# Mutations in a minibinder designed against a dihydroorotate dehydrogenase subunit

The target is the dihydroorotate dehydrogenase electron transfer subunit from Ignicoccus, or possibly one domain of it.

Target sequence: MFNFKVKEVLRAKRLNKNTYHLYVRWDEKPPVGTFFMVWLPGFEAIPLSVSGWYRGAVRFTIQVRGPTTKALFWATKVGLMGPLGREAPPPLGKPTLVAGGIGIAPLLYMYEEWGGTLLYGGRSAKDLIPVEGAIISTDDGSKGKKGTVLDLLEEVGAKRDIYACGPPAMLKALGQMSREKDLRGYGSTETMVKCGMGICGACAISKRLLCKEPWIPLREI

Starting binder sequence: SKERANKILRKVLKNVKKGIKELKDFLEAERFDSDELFDLIEDLMDQYYETEENEDEADKDLVEELEKDFKKVRKLIKKVLKKWAKQKQ

Backbone model:
Amino acid sequence: MFNFKVKEVLRAKRLNKNTYHLYVRWDEKPPVGTFFMVWLPGFEAIPLSVSGWYRGAVRFTIQVRGPTTKALFWATKVGLMGPLGREAPPPLGKPTLVAGGIGIAPLLYMYEEWGGTLLYGGRSAKDLIPVEGAIISTDDGSKGKKGTVLDLLEEVGAKRDIYACGPPAMLKALGQMSREKDLRGYGSTETMVKCGMGICGACAISKRLLCKEPWIPLREI
Amino acid sequence: SKERANKILRKVLKNVKKGIKELKDFLEAERFDSDELFDLIEDLMDQYYETEENEDEADKDLVEELEKDFKKVRKLIKKVLKKWAKQKQ
């Protein structure tokens, strides 16, 4: 049984052609690394990472992909179920944050809360959102370093706690690096989450349910 | 520049007013195509983006008119989406 609370949408701010921030009333600051199921009546509920907290509002960062994400931009009220998952293990020192594409969303919240070094990669400059202080890569070289965010990580020299979110291939490579170099870190993928309560198993990776443990040690990936 | 921002936002204003008329047409129609609706919704998102990109440099009165029209857009989209959801059933 899903328990959605109807909440006021305070603002939608378009960041580029593909991406916007959505600010929704929520009185309690969500733990870092958690997500919500977000529901607009008439559409399927979708999982959205918390990308920030601002003046009694939870912020989501949403990629425009289809009818639901197009409609959410204009919504005045939405249903929220959450926060879901578990707080990401806090870093021992200043973390290295590795974002691929829309994986920037949960890492924005981490960056705001913990600071550190933020490495942010995408296909092209037009696909990126503005993030002050981020070190940028683009596959086509249109902004920052031409290459992947993993190329940036090699240049910076990965240290201490790595928190990564992005495409499965990126996480897989980081898992191997974590094992080979004995590096502490956590990763989260954009895996389909259906129930958000650990029942349906659609979010399973290895022996873990992402709706319960969205941040998995990199060495286990 | 202010002149460039105003030129862009006057075009946006024209497009938004056309979009409002199209949303009202969806509300009056017996049935309508989902792809046409969501194409219009996305176009209005683009017009909103152009507004935010230029509002700091543009005339205050022009920005205020656009803000008023976008409030109207939001209300109309809510009504059209409710109608769309019923037709889908």
């Amino acid at each position: 049984m899903f328990n959605f609370k109807v909440k006021e949408v305070l603002r939608a701010k378009r960041l580029n052609k593909n991406t916007y921030h959505l600010y929704v009333r929520w009185d309690e600051k969500p733990p870092v690394g958690t997500f919500f199921m977000v529901w607009l009546p008439g559409f399927e509920a979708i999982p959205l990472s918390v990308s920030g907290w601002y003046r009694g509002a939870v912020r989501f960062t949403i990629q425009v992909r289809g009818p639901t994400t197009k409609a959410l931009f204009w919504a005045t009220k939405v249903g929220l179920m959450g926060p879901l998952g578990r707080e990401a293990p806090p870093p021992l020192g200043k973390p290295t944050l590795v974002a691929g594409g829309i994986g920037i969303a949960p890492l924005l919240y981490m960056y705001e809360e913990w600071g550190g070094t933020l490495l942010y990669g995408g296909r092209s400059a037009k696909d990126l959102i503005p993030v002050e202080g981020a070190i940028i890569s683009t596959d086509d070289g249109s902004k920052g370093k031409k290459g992947t965010v993993l190329d940036l990580l090699e240049e910076v020299g990965a240290k201490r706690d790595i928190y990564a979110c992005g495409p499965p291939a990126m996480l897989k490579a980081l898992g191997q690096m974590s094992r080979e170099k004995d590096l502490r870190g956590y990763g989260s993928t954009e895996t389909m989450v259906k129930c958000g309560m650990g029942i349906c198993g659609a979010c399973a990776i290895s022996k873990r349910l992402l709706c319960k443990e969205p941040w998995i040690p990199l060495r286990e990936i | 520049s202010k002149e460039r921002a105003n030129k862009i936002l006057r075009k946006v204003l024209k497009n938004v007013k056309k979009g409002i008329k199209e949303l009202k047409d969806f509300l009056e129609a017996e049935r309508f195509d989902s792809d046409e609706l969501f194409d219009l919704i996305e176009d209005l998102m683009d017009q909103y983006y152009e507004t935010e990109e230029n509002e700091d440099e543009a005339d205050k009165d022009l920005v205020e008119e656009l803000e008023k029209d976008f409030k109207k857009v939001r209300k109309l989209i809510k009504k059209v989406l409710k109608k769309w959801a019923k037709q889908k059933q």

All structures and binding outcomes described here are computed predictions, and none has been measured.

Round 1. Mutating Tyr48 to Phe, in the binder's second helix, makes the modelled interaction stronger. Both rings pack against target Phe73, and they differ only by a hydroxyl group. A purely nonpolar ring may suit this aromatic neighbour better, although the contacts show no difference. The variant becomes the current lead.

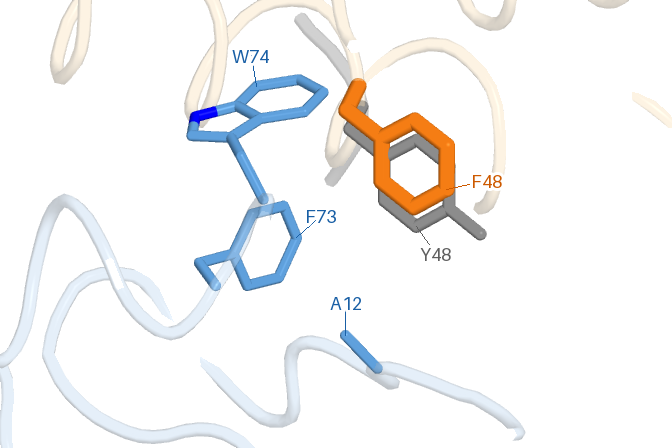
Tyr48 to Phe beside target Ala12, Phe73 and Trp74, with the old side chain gray, the new one orange and target residues blue. The close-ups each come from a single predicted structure, whose polar contacts are dashed; some don't hold up in repeat predictions, and the text doesn't count them.

Round 2. With Glu42 to Phe in the second helix and Leu81 to Phe in the third, predicted binding is much weaker. In the current lead, Glu42 forms a salt bridge with target Lys70, and Leu81 rests on target Phe43 and Ala71. The variant has no reliable placement on the target. Lost charge or added bulk could be responsible, and both mutations are dropped.

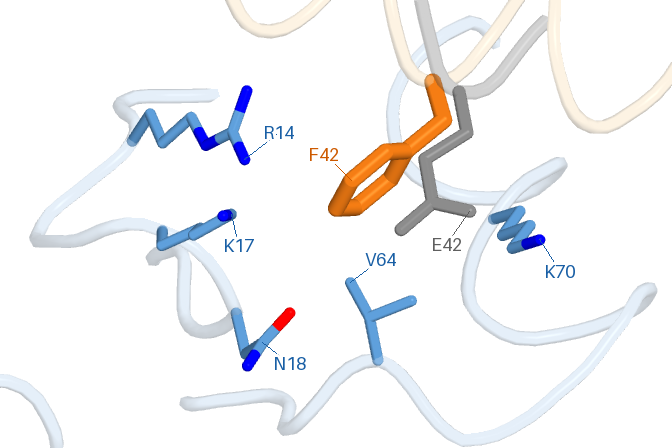
Glu42 to Phe near target Arg14, Val64 and Lys70.

Round 3. Phe38 to Leu together with Glu42 to Leu leaves the binder far less likely to bind, by the model. Phe38, also in the second helix, normally lies against target Phe43, Pro67 and Lys70. The pair removes both this ring and the charged partner of Lys70, and no dependable complex is predicted. The two effects cannot be separated, and the current lead stays.

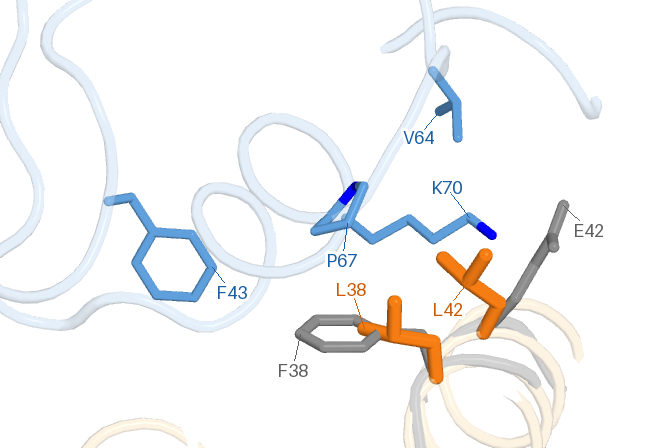
Glu42 to Leu and Phe38 to Leu, overlaid on the earlier design's pose, with target Phe43, Pro67 and Lys70.

Round 4. Combining Glu42 to Phe with Tyr49 to His makes the modelled interaction much weaker. Tyr49, further along the second helix, packs against the target strand residues Arg14 and Asn16, while the new contacts are unknown because the binder's position is uncertain. Replacement of Glu42 is common to rounds 2 to 4, which casts suspicion on it without isolating it. Neither mutation is kept.

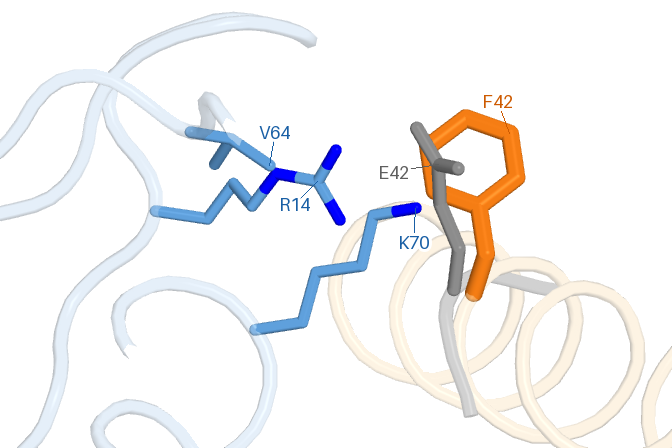
Glu42 to Phe, overlaid on the earlier design's pose, with target Arg14, Val64 and Lys70.

Round 5. Phe70 to Tyr, in the binder's third helix, leaves predicted binding essentially unchanged. Either ring packs against target Trp74, so the hydroxyl appears to be tolerated. Target Trp74 also gains a backbone hydrogen bond with binder Ile41 and packing from binder Phe48, to no evident benefit. The current lead retains Phe70.

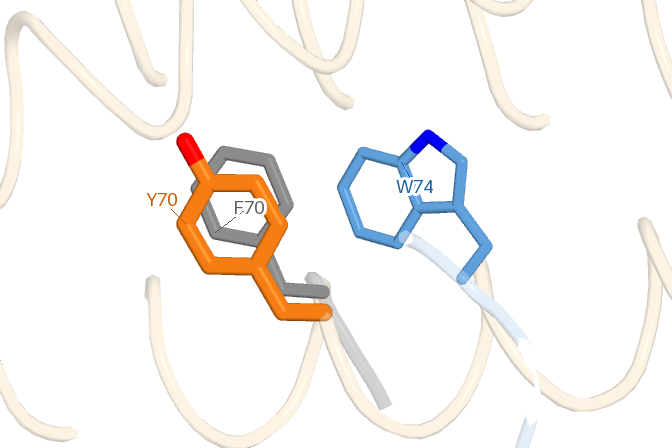
Phe70 to Tyr beside target Trp74.

Round 6. After Phe38 to Gln, predicted binding is far weaker. A polar amide replaces the ring that covers target Phe43, Pro67 and Lys70, and the model no longer places the binder with confidence. Since this is the only mutation, it suggests that the patch needs a broad nonpolar partner. Phe38 stays.

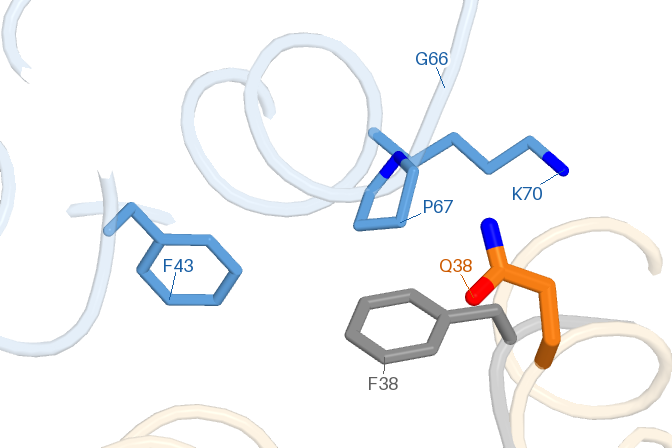
Phe38 to Gln, overlaid on the earlier design's pose, with target Phe43, Pro67 and Lys70.

Round 7. Phe38 to Asn makes the design much less likely to bind, by the model. Again no reliable complex emerges. Asparagine is shorter than glutamine and also polar, so it is probably no better able to replace the ring's packing on target Phe43 and Pro67. The mutation is discarded.

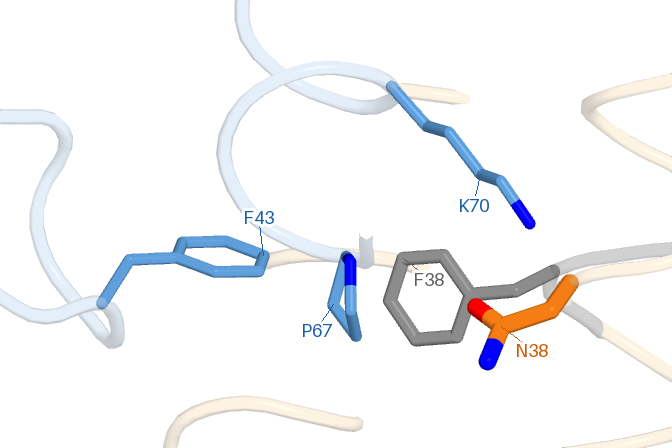
Phe38 to Asn, overlaid on the earlier design's pose, with target Phe43, Pro67 and Lys70.

Round 8. The modelled interaction gets weaker with Ile77 to Val, in the binder's third helix. Both side chains pack against target Trp74, so the contacts do not explain the decline. Valine is one carbon smaller and may fit less snugly in this particular design. The current lead keeps Ile77.

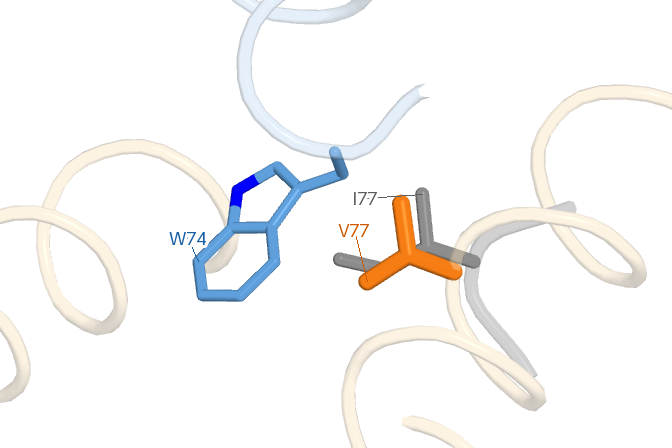
Ile77 to Val beside target Trp74.

Round 9. Glu42 to Trp, made alone, gives much weaker predicted binding. The large ring packs against target Tyr20, Val64, Lys70 and Phe73, and binder Ile41 gains a backbone hydrogen bond with target Trp74. However, the salt bridge to target Lys70 disappears, binder Met45 loses its packing on that lysine, and binder Arg74 loses its hydrogen bond to the target Phe73 backbone. Extra nonpolar contact apparently cannot replace the fit and charge of glutamate, which is retained.

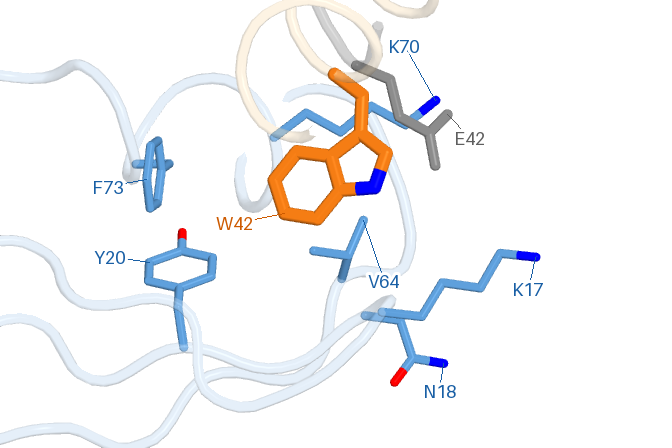
Glu42 to Trp among target Tyr20, Val64, Lys70 and Phe73.

Round 10. When binder Arg74, in the third helix, is mutated to Ala, the modelled interaction gets far weaker. The arginine packs against target Trp74 and Thr76 and hydrogen-bonds to the backbone of target Phe73 and Trp74. Alanine only grazes the tryptophan. A long side chain seems necessary to reach this end of the target helix, and Arg74 stays.

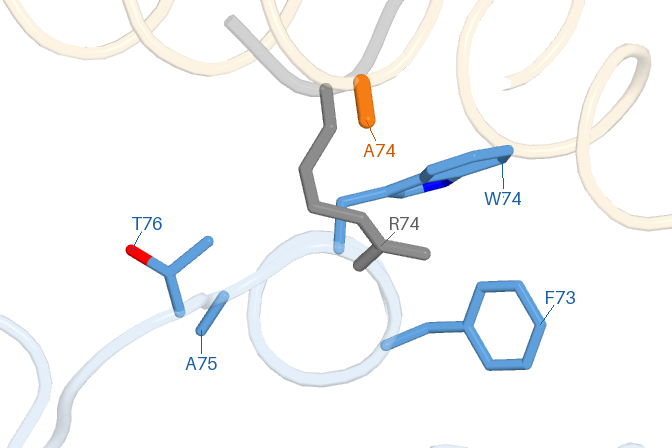
Binder Arg74 to Ala near target Phe73, Trp74 and Thr76.

Round 11. Glu42 to Asp and Glu52 to Ser together make the binder much less likely to bind, by the model. Asp42 keeps the salt bridge with target Lys70, but binder Met45 no longer packs on that lysine. Glu52, in the second helix, lightly touches target Ala12 and Arg14, whereas serine makes no lasting contact. Either the shorter reach at 42 or the lost charge at 52 could matter, so keeping the salt bridge is not enough. Both mutations are dropped.

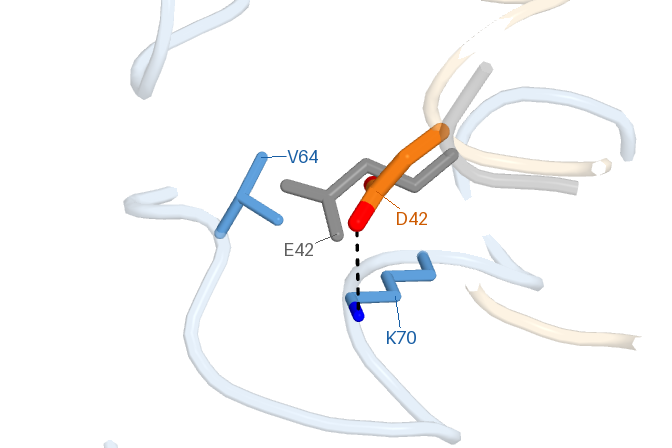
Glu42 to Asp near target Val64 and Lys70.

Round 12. Predicted binding is stronger with Ile41 to Leu in the second helix and Ala85 to Arg in the third. Ile41 packs on target Lys70, whereas Leu41 packs on target Ala71 and Trp74 and has a backbone hydrogen bond with the latter. Ala85 only brushes target Gly42, but Arg85 lies against the target loop at Pro41 and Gly42 and hydrogen-bonds to the Pro41 backbone. Binder Arg74 loses its hydrogen bonds to the target backbone and its packing on target Thr76, which suggests that these are not indispensable. Either mutation could supply the gain, and both enter the current lead.

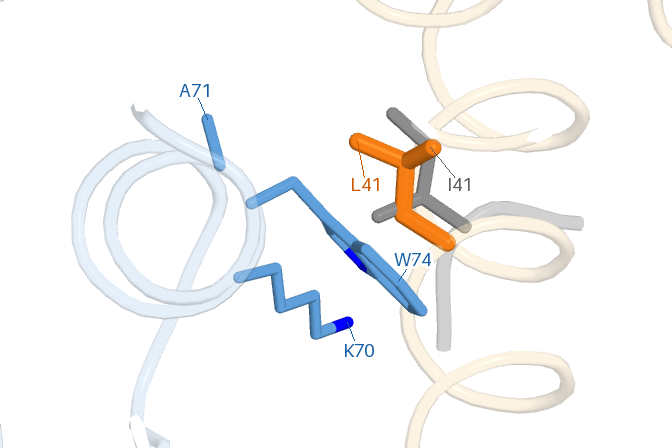
Ile41 to Leu beside target Lys70, Ala71 and Trp74.

Round 13. Glu52 to Lys, paired with Lys88 to Gln near the end of the third helix, makes the modelled interaction much weaker. Glu52 skims the target stretch from Arg11 to Arg14, and Lys88 hydrogen-bonds to the backbone of target Gly42. Neither replacement holds a steady contact. A lysine facing this positively charged stretch may be repelled, though the lost hydrogen bond could also contribute. The current lead is unchanged.

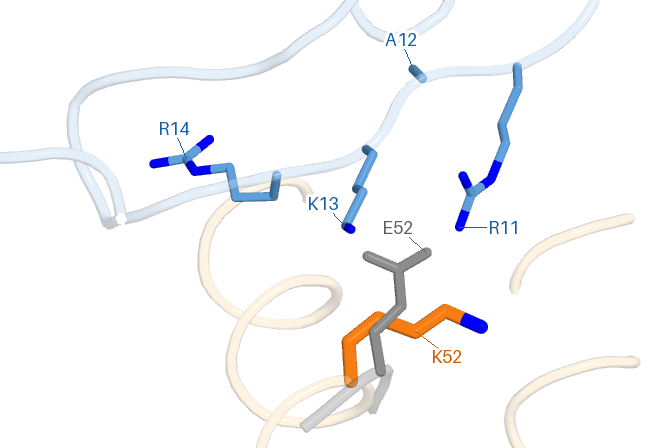
Glu52 to Lys near target Arg11, Ala12, Lys13 and Arg14.

Round 14. Leu81 to Phe, now on its own, leaves the design less likely to bind, by the model. In the current lead Leu81 makes only light contact with target Phe43 and Ala71. The ring packs against both, and binder Arg74 regains its hydrogen bond to the target Phe73 backbone. Yet binder Leu41 loses contact with target Ala71, and binder Met45 with target Lys70. The added bulk may disturb the seating of the second helix, and Leu81 stays.

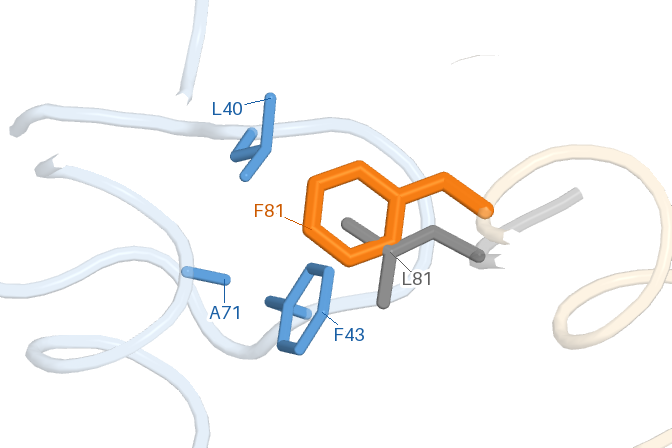
Leu81 to Phe near target Leu40, Phe43 and Ala71.

Round 15. For Met45 to Gln, in the second helix, predicted binding is far weaker. Methionine packs among target Arg14, Tyr20, Lys70, Phe73 and Trp74 and has a backbone hydrogen bond with Arg14. Glutamine keeps that bond and adds hydrogen bonds to Arg14 and the Lys70 backbone, but it no longer packs on Tyr20 or Lys70. Burying an amide among aromatic rings probably costs more than the new bonds return. Met45 is retained.

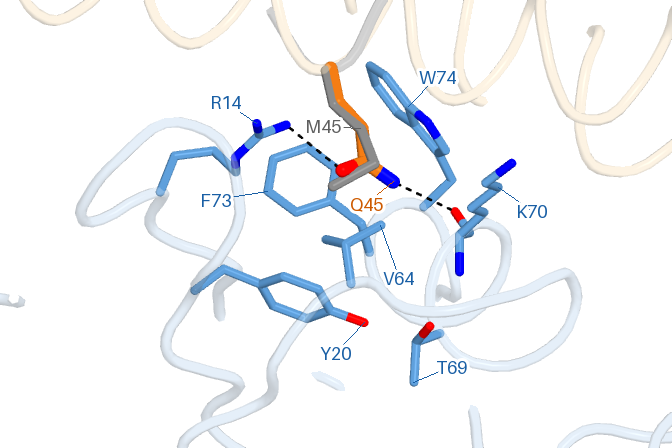
Met45 to Gln among target Arg14, Tyr20, Lys70, Phe73 and Trp74.

Round 16. With Ile77 to Val and Lys78 to Glu, both in the binder's third helix, the modelled interaction gets stronger. Val77 still packs on target Trp74. Lys78 has no steady contact, while Glu78 lightly touches target Thr76 and Lys77, where a negative charge may be welcome. Binder Arg74 recovers its hydrogen bond to the target Phe73 backbone, binder Leu81 packs on target Phe43, and binder Trp84 on target Gly42. Round 8 hints that the gain comes from Glu78, but that round used a different lead, so the credit is uncertain. Both mutations are carried forward.

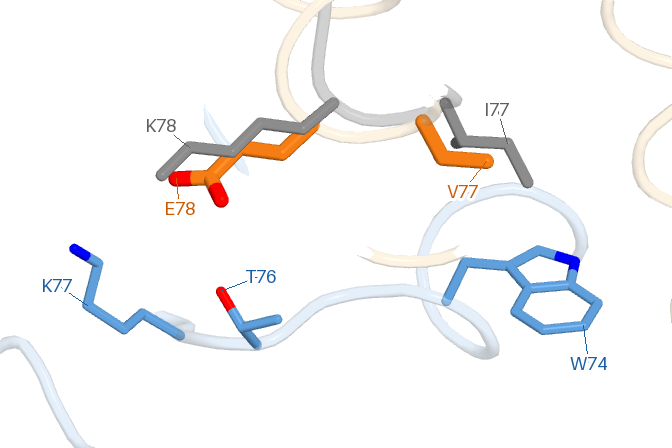
Ile77 to Val and Lys78 to Glu near target Trp74, Thr76 and Lys77.

Round 17. Leu44 to Val, in the second helix, and Glu78 to Gln together give weaker predicted binding. Val44 packs on target Trp74, as leucine does. Gln78 and binder Arg74 each gain packing on target Thr76 and a hydrogen bond to the target Trp74 backbone, but binder Phe70 loses contact with that tryptophan. Looser packing around the ring or the lost negative charge may outweigh the new bonds. Neither mutation is adopted.

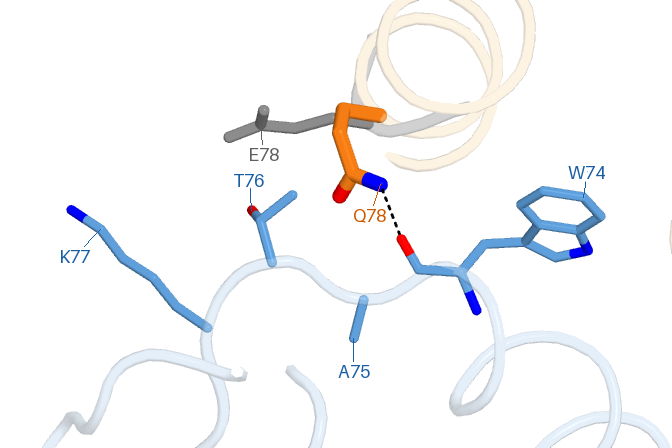
Glu78 to Gln near target Trp74, Thr76 and Lys77.

Round 18. Glu28 to Lys in the first helix and Asp35 to Lys in the second leave the design about as likely to bind, by the model. Neither position holds a steady contact with the target before or after, which probably explains why reversing both charges matters so little. The current lead stays.

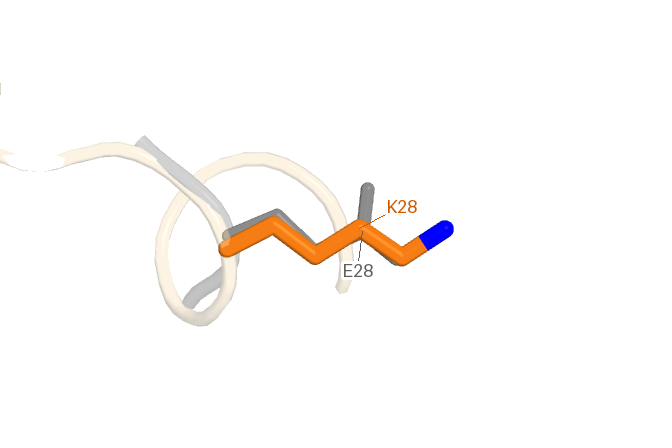
Glu28 to Lys, with no target residue close enough to be drawn.

The best design is the lead from round 16, with predicted binding much stronger than at the start and a confidently modelled interface. It carries Ile41 to Leu, Tyr48 to Phe, Ile77 to Val, Lys78 to Glu and Ala85 to Arg.

Final binder sequence: SKERANKILRKVLKNVKKGIKELKDFLEAERFDSDELFDLLEDLMDQFYETEENEDEADKDLVEELEKDFKKVRKLVEKVLKKWRKQKQ

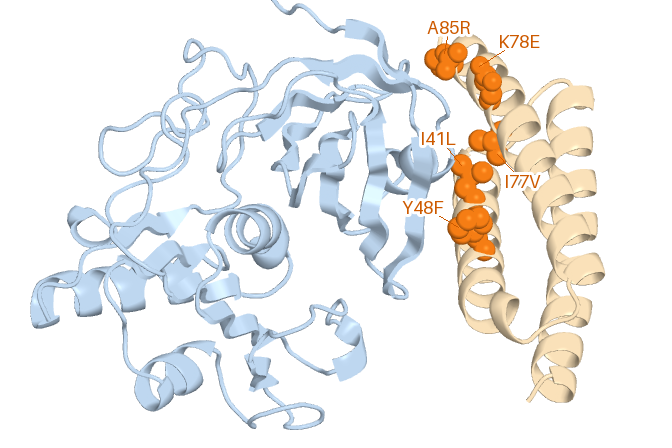
The final complex, with the target pale blue, the binder pale orange and the side chains that differ from the start as orange spheres.

Against this target, the predictions favor close nonpolar packing on the helix bearing Phe73 and Trp74. Binder Leu41, Leu44, Phe70, Val73 and Val77 surround target Trp74, along with the long side chain of binder Arg74. Binder Phe48 meets target Phe73, and the flexible, nonpolar binder Met45 sits among both rings and target Tyr20. Binder position 38 favors an aromatic ring against target Phe43 and Pro67.

Around this core, the favored design pairs binder Glu42 with target Lys70 and binder Asp46 with target Arg14, and rests binder Tyr49 on target Arg14 and Asn16. Binder Leu81 and Trp84 pack on target Phe43, while the long, basic Arg85 and Lys88 reach the backbone of target Pro41 and Gly42. Glutamates at binder positions 52 and 78, near basic target residues, also appear favorable, although neither is tested alone.

The predictions argue against polar amides at binder positions 38 and 45, bulky rings at 42 and 81, and shortening Arg74 to alanine. Added contacts or hydrogen bonds bring no predicted benefit in the variants where existing packing around target Lys70 or Trp74 is lost.